A tyrosine on a helix, with a phenylalanine and a histidine about a turn away, marks the site on a CdiI immunity protein domain-containing protein from Gammaproteobacteria. The binder is a nanobody. All structures and outcomes here are computed, so however plausible a binding effect looks, it remains unmeasured.

Target: MKKRNGRLNGVMYALFHLRNLEDARANQYMYNIYDLFTQEFDATTQNETITTIELALESGNINQFCTLPGLPGSDEFKTEYLKIVLSHLKGAIA

Starting nanobody: QVQLQESGGGLVQAGGSLRLSCAVSGSISSAYFLGWYRQAPGKQREFVASITRNGGTYYRDSVKGRFTISRDNAKNTVYLQMNSLKPEDTAVYYCNALGPGSGPDGSDELYWGQGTQVTVSS

Structure prediction before any mutation:
Amino acid sequence: MKKRNGRLNGVMYALFHLRNLEDARANQYMYNIYDLFTQEFDATTQNETITTIELALESGNINQFCTLPGLPGSDEFKTEYLKIVLSHLKGAIA
Amino acid sequence: QVQLQESGGGLVQAGGSLRLSCAVSGSISSAYFLGWYRQAPGKQREFVASITRNGGTYYRDSVKGRFTISRDNAKNTVYLQMNSLKPEDTAVYYCNALGPGSGPDGSDELYWGQGTQVTVSS
Repeated sequence: MKKRNGRLNGVMYALFHLRNLEDARANQYMYNIYDLFTQEFDATTQNETITTIELALESGNINQFCTLPGLPGSDEFKTEYLKIVLSHLKGAIA
Repeated sequence: QVQLQESGGGLVQAGGSLRLSCAVSGSISSAYFLGWYRQAPGKQREFVASITRNGGTYYRDSVKGRFTISRDNAKNTVYLQMNSLKPEDTAVYYCNALGPGSGPDGSDELYWGQGTQVTVSS
């Protein structure tokens, strides 16, 4: 049985650094997430990360897969952030 | 598995400097992010600074230009150089690391040190 409790910790860590969604589209933040995803994650972990983002977005329970304490941002901000991240990560494996 | 141990805290006058160290057991290069958080009495733990494997650095706005995070892979240590200290910097400082999960579920692990007290007197 796979647990997803902290699956999105790496992806969501950037929320401590973001001032706004335009920062999320900037290459500086996406390079760190992109490097983690492409260089450190194997294919199974890549697919599970994408699937887990999709589950979070579909369920509306955006925080369910992150265990970072004090993570900033409204659920609406985090939702839009995850949409941006998902688009980038799908592009990385296409 | 990663274990973190902070040192270098203490009492310092406003305007002074301190250098915090965080010794990492295991390989520092396995961590995706290394960072520093702080917590003042009665407040939530807040982000201070982080450094990525590739050397990218990020800072809380209130410390930008005064604090510098760095790492020494040969010594398995991450540092926080704190200059121009202010009384509002008084807190327990925690090192943290985000690294690969160790279990079959592939979850990333978040590791914390025990904390080191920094007190800045006016």

Residues are numbered sequentially along each chain, without an antibody scheme. Initially, binder F33 touches the central tyrosine, target Y13, while framework Y37 and F47 meet target F16. CDR2 reaches from target H17 to E40, and CDR3 lies along the target's N-terminal loop. Each variant adds swaps to the template, the best design so far, and is compared with it.

Variant 1. Should the binder carry Y32T, F33M and L110F, its predicted affinity falls. In the template, CDR1 residues Y32 and F33 cover target L36, E40, F41 and Y13, and CDR3's L110 rests against target L68. The variant has no reliable pose. Losing both CDR1 rings may remove useful packing, but the swaps cannot be judged separately.

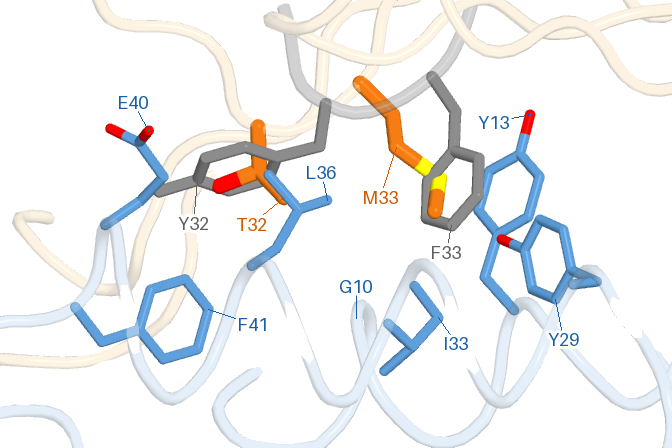
Binder F33M and Y32T near target Y13, L36, E40 and F41, with old side chains gray, new ones orange and target residues blue. Here and below, any dashes link polar atoms that lie close in one sampled model; the discussion ignores those that don't recur across predictions.

Variant 2. In a word, the prediction for F33K, Y58F, D105N and G106I is worse. Again the binder cannot be placed with confidence. The swaps put a charge where F33 meets target Y13, remove the hydroxyl from CDR2's Y58, which hydrogen-bonds to target N32, and alter CDR3 beside target K2, K3 and R7. Any of these could contribute.

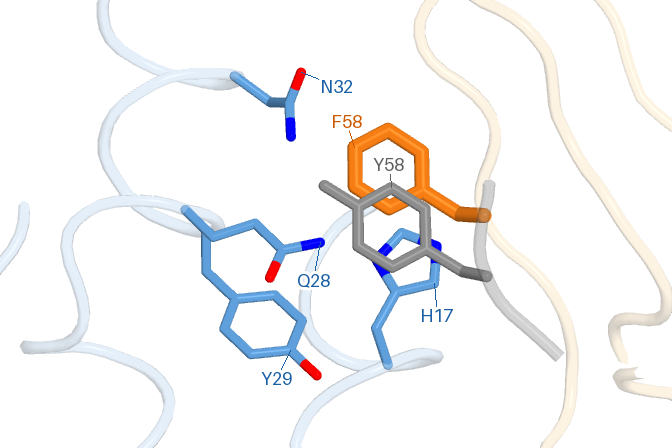
Binder Y58F with target H17, Q28, Y29 and N32.

Variant 3. Were the binder to take on S50I, Y58R, D105S and G106R, the expected result is a loss of binding. CDR2 gives up the S50 hydroxyl, which bonds to target H17, and the Y58 ring, while CDR3 grows more positive beside a basic target loop. Repulsion is plausible, but no dependable pose emerges to test it. The starting design remains the template.

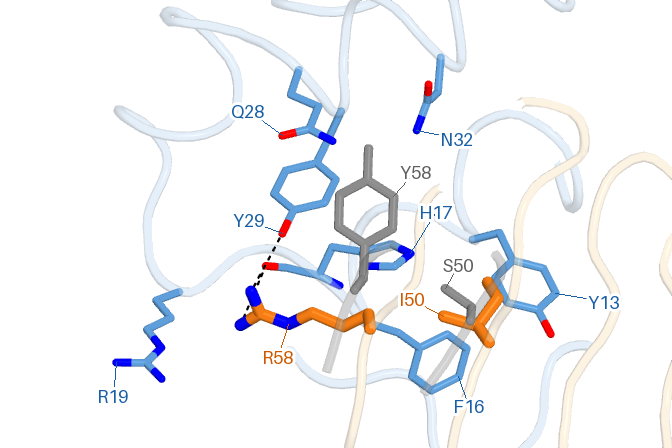
Binder Y58R and S50I with target Y13, H17, Y29 and N32.

Variant 4. The predicted effect on affinity of T52F, L98Y and P100F is beneficial. The pose shifts, and position 52 in CDR2 leaves polar target N32 for I33 and L36, hydrophobic partners suited to a phenyl ring. In CDR3, Y98 keeps the leucine's contact with target N9 and adds hydrogen bonds to the backbone of G6 and R7. Position 100 has no lasting contact before or after, so the other swaps are likelier contributors. All three enter the template.

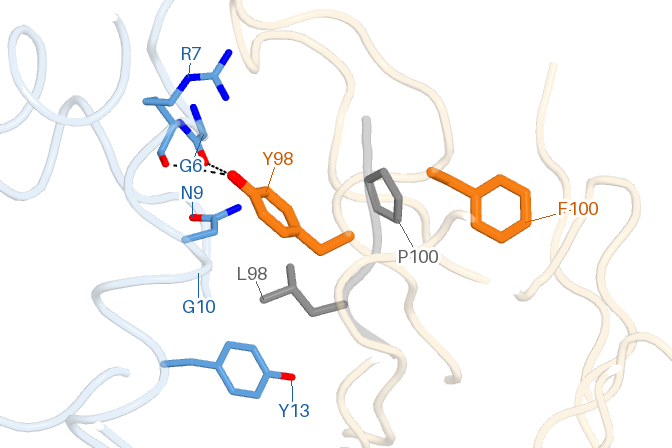
Binder L98Y and P100F with target G6, R7, N9, G10 and Y13.

Variant 5. If the binder undergoes F33Y, R53K and Y58F, its complex is predicted to form less readily. Y33 keeps target Y13 but loses G10, and CDR2's K53 preserves the arginine's salt bridge to target E40. F58 packs as the tyrosine did but, lacking a hydroxyl, no longer bonds to target N32. Even these conservative swaps shed contacts, which may explain the decline.

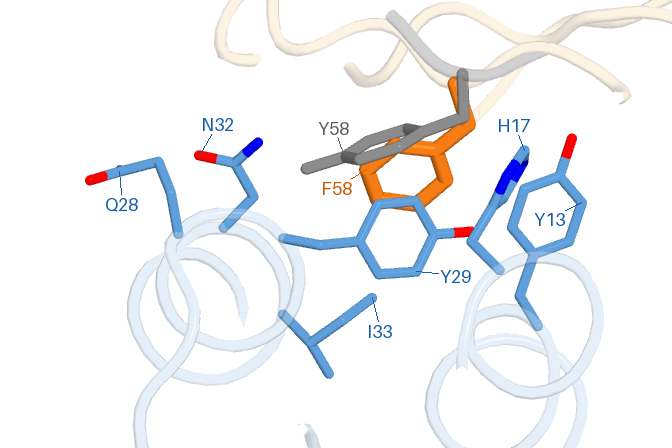
Binder Y58F with target H17, Y29 and N32.

Variant 6. With G56S and Y59R in CDR2, affinity is expected to fall. S56 turns a glancing contact with target N32 into a hydrogen bond, while R59 loses the tyrosine's faint touch on target H17. The pose moves, parting F52 from target L36 and breaking the bonds from Y98 to the target backbone. The local gain seems outweighed by these losses.

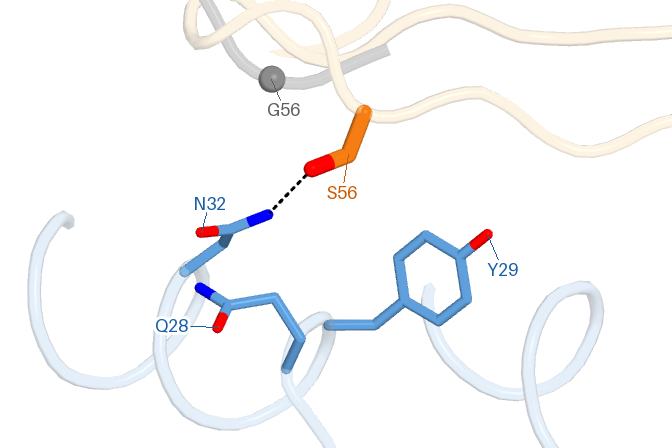
Binder G56S with target Q28, Y29 and N32.

Variant 7. F52M and Y58R are, in a word, worse for predicted binding. In a shifted pose, M52 leaves target I33 and L36 for Y29 and N32. R58 trades the bond to target N32 for one to the H17 backbone and brings its positive charge near target R19. New hydrogen bonds form elsewhere, but apparently do not repay the lost hydrophobic packing and possible repulsion.

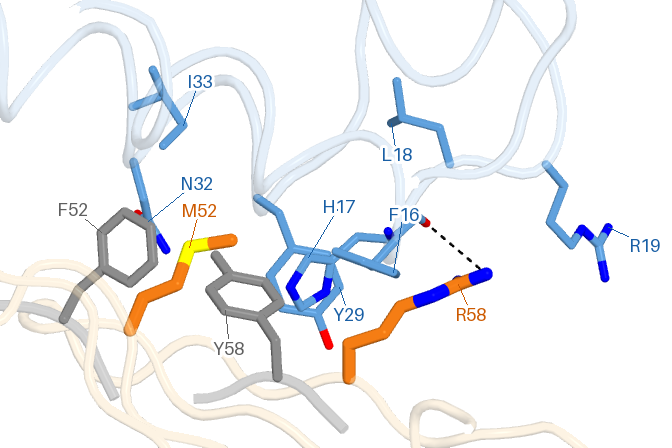
Binder Y58R and F52M with target H17, R19, Y29, N32 and I33.

Variant 8. Were CDR3 to take on G103P and L110W, a large loss of binding is predicted. In the template, G103 has no regular partner and L110 lies against target T67. Proline may restrict the loop, or tryptophan may be too bulky, but the pose is too uncertain to tell.

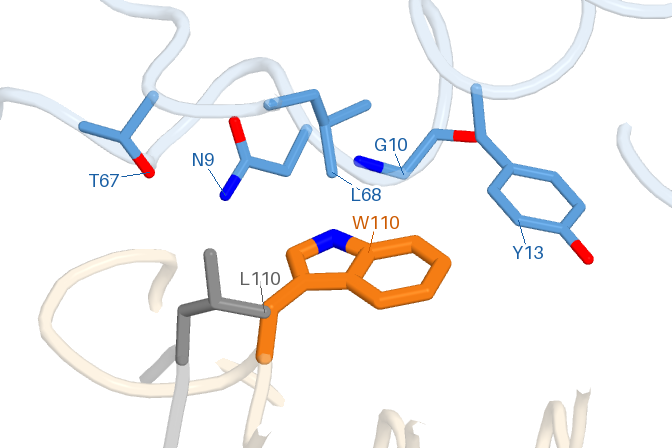
Binder L110W with target N9, T67 and L68.

Variant 9. The computed effect of F33Y and S107D on affinity is strongly detrimental. Y33 again keeps target Y13 and loses G10. In CDR3, position 107 moves from target K3 to N5 and G6, bonding to the G6 backbone. The binder shifts, and its F47 and S50 leave target Y13, although its Y37 gains contact there. This rearrangement may be the cost. Variant 4 remains the template.

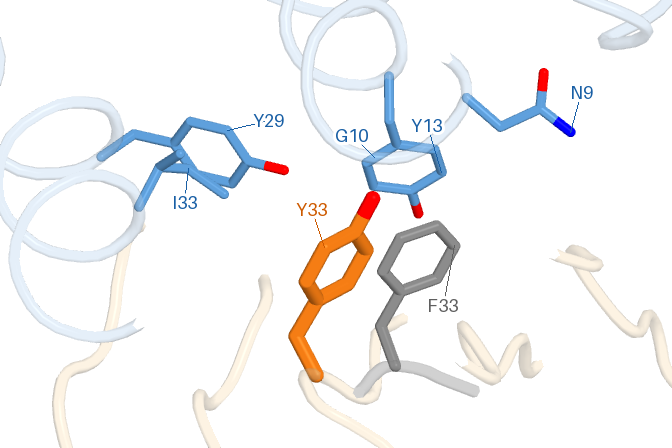
Binder F33Y with target N9, G10 and Y13.

Variant 10. If the binder undergoes G56H and G106L, the complex is expected to form more readily. Where glycine only grazed target N32, H56 both packs and hydrogen-bonds, as a polar ring can against an amide. L106 bonds to target R7 through its own backbone, so the leucine side chain's role is unclear. Binder S50 and G103 gain bonds to target Y13 and T45, which may help offset the loss of the salt bridge between binder R53 and target E40. Both swaps are kept.

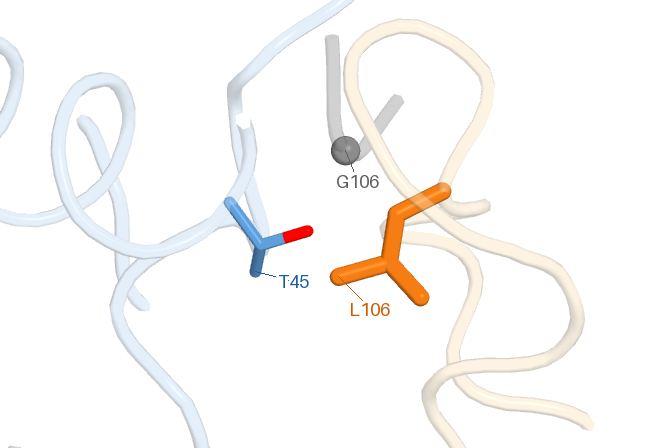
Binder G106L with target T45, the old binder laid onto the new pose.

Variant 11. Should the binder carry R53Y, N54L and L106W, its modelled affinity drops. Y53 settles against target L36, which the arginine only brushed, but position 54 leaves L36 and scarcely reaches target N32. W106 loses the backbone bond to target R7, and CDR3 also lets go of target T44 and T45. The added hydrophobic bulk appears to cost more contact than it makes.

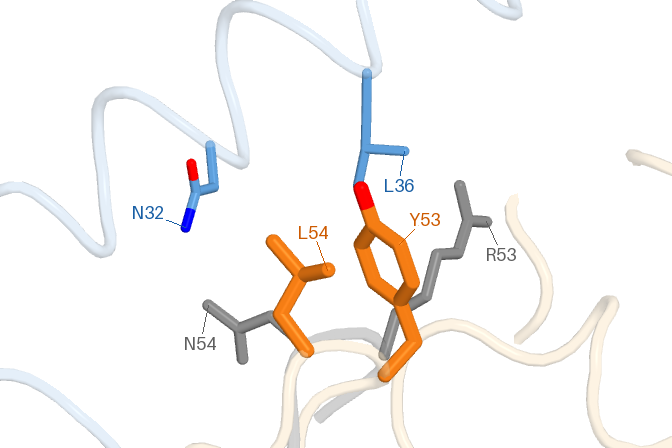
Binder R53Y and N54L with target N32 and L36, the old binder laid onto the new pose.

Variant 12. The one-word prediction for Y32L and S107D is better. Binder L32 gives up target G10 but keeps L36 and F41, suggesting that an aliphatic side chain suffices there. Position 107 has no stable contact either way. Elsewhere, binder R53 regains target E40, and binder D108 bonds to the target R7 backbone as Y98 and L106 release their bonds to that residue. The benefit may be indirect, and both swaps join the template. S107D also appears in variant 9, so its own value is unresolved.

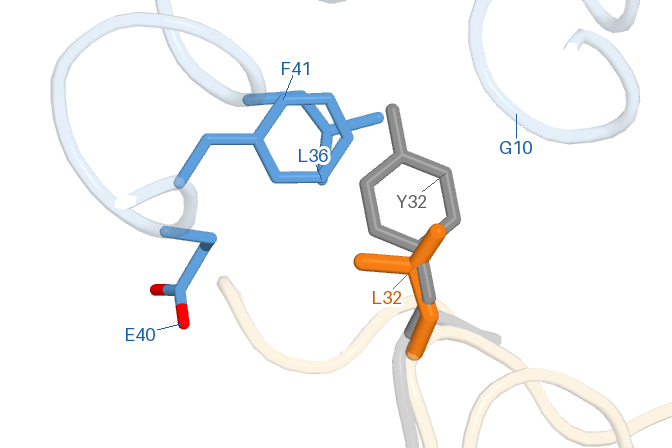
Binder Y32L with target G10, L36, E40 and F41.

Variant 13. Were the binder to take on L32F, Y58F, L106F and L110I, the model predicts a severe loss of binding. The pose changes: F32 loses target F41, and F106, whose leucine lightly touched target K2, R7 and T45, moves onto L36 and F41. I110 shifts from the edge of target T67 and P69 to N9 and L68. F58 keeps target H17 but loses Y13 and Y29. The new hydrophobic contacts may pull the binder out of a better arrangement.

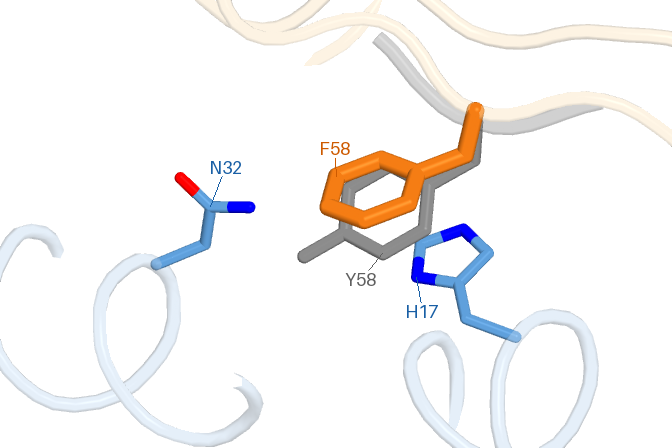
Binder Y58F with target H17 and N32, the old binder laid onto the new pose.

Variant 14. The expected effect on affinity of T57I, S102G, G103S and D105E is favorable. I57 and G102, previously without steady partners, only skim target Y29 and the E40–F41 pair, respectively. S103 packs against and hydrogen-bonds to target T45, which the glycine held through its backbone. Whereas D105 grazed target K2, the longer E105 forms a salt bridge with target R4, despite lying near acidic E48. Binder P104 also gains target R7 and F41, and binder N54 bonds to target D35. Firmer anchoring of CDR3 is a reasonable inference, and all four swaps are carried forward.

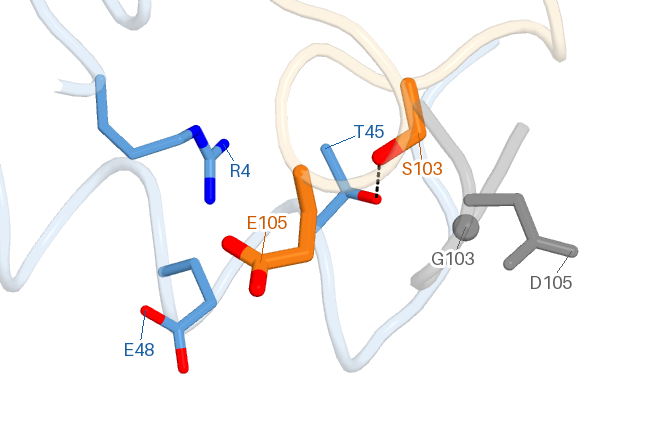
Binder D105E and G103S with target R4, T45 and E48, the old binder laid onto the new pose.

Variant 15. If the binder undergoes R53G, I57H, Y58N and E105A, the complex is predicted to form far less readily. G53 and A105 cannot keep the salt bridges to target E40 and R4, and H57 finds no partner. N58 gives up packing on target Y13, H17 and Y29 for a faint touch on Y31 and N32. The pose shifts, probably because several anchors go at once.

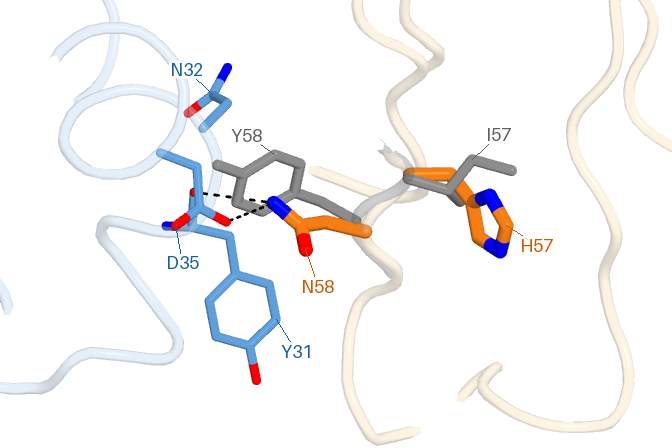
Binder Y58N and I57H with target Y31, N32 and D35, the old binder laid onto the new pose.

Variant 16. Should the binder carry F52S and Y58W, its predicted affinity falls sharply. S52 hydrogen-bonds to target E40 but abandons the ring's packing on Y13 and L36. W58 retains target Y13 and H17 while losing Y29, and binder N54 loses its bond to target D35. A small polar side chain seems a poor substitute at 52, though the tryptophan may share the cost.

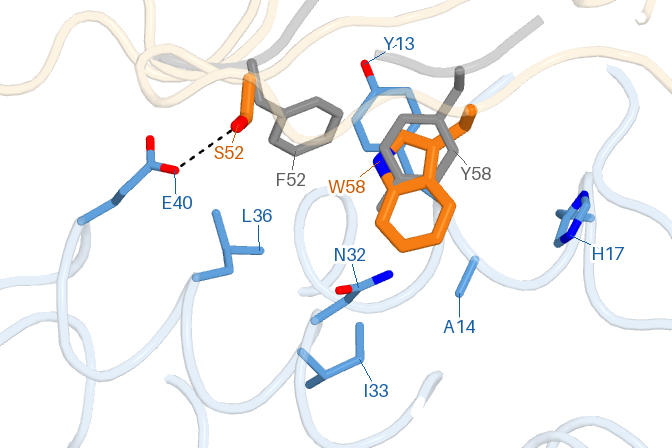
Binder Y58W and F52S with target Y13, H17, L36 and E40.

The best design overall is variant 14, with a confidently modelled interface and much better predicted binding than the start. It carries Y32L, T52F, G56H, T57I, L98Y, P100F, S102G, G103S, D105E, G106L and S107D.

Final nanobody: QVQLQESGGGLVQAGGSLRLSCAVSGSISSALFLGWYRQAPGKQREFVASIFRNGHIYYRDSVKGRFTISRDNAKNTVYLQMNSLKPEDTAVYYCNAYGFGGSPELDDELYWGQGTQVTVSS

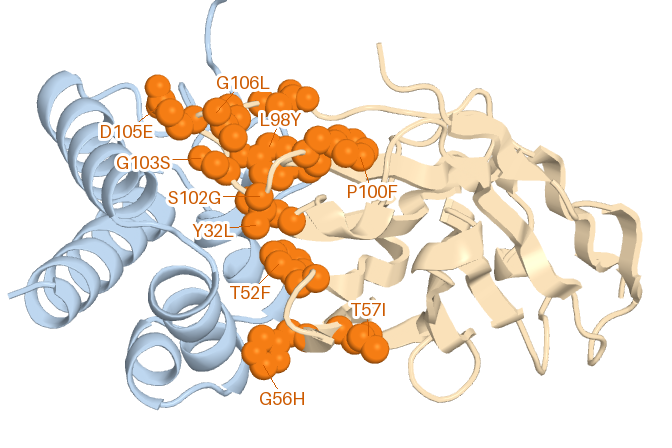
The whole final complex, with the target pale blue, the binder pale orange and side chains that differ from the start as orange spheres.

No swap is tested alone, so these preferences are inferred from combinations. The predictions favor a binder that surrounds target Y13 with aromatic F33, F47, F52 and Y58, plus a hydrogen bond from S50. F52 also covers target L36, and Y58 spans target H17 and Y29. Around this core, they favor leucine at binder 32 against target F41, leucine at 110 against target L68, and framework Y37 and W112 against target P69.

Toward the edges, the predictions favor polar partners: binder R53 for target E40, N54 and H56 for target D35 and N32, Y98 for the target G6 backbone, S103 for target T45, and acidic E105 and D108 for target R4. They disfavor every tested combination that replaces F33, Y58 or L110, removes the ring at 52, or puts an aromatic residue at 106. An added hydrogen bond or hydrophobic contact is best avoided when it comes at the expense of these established anchors.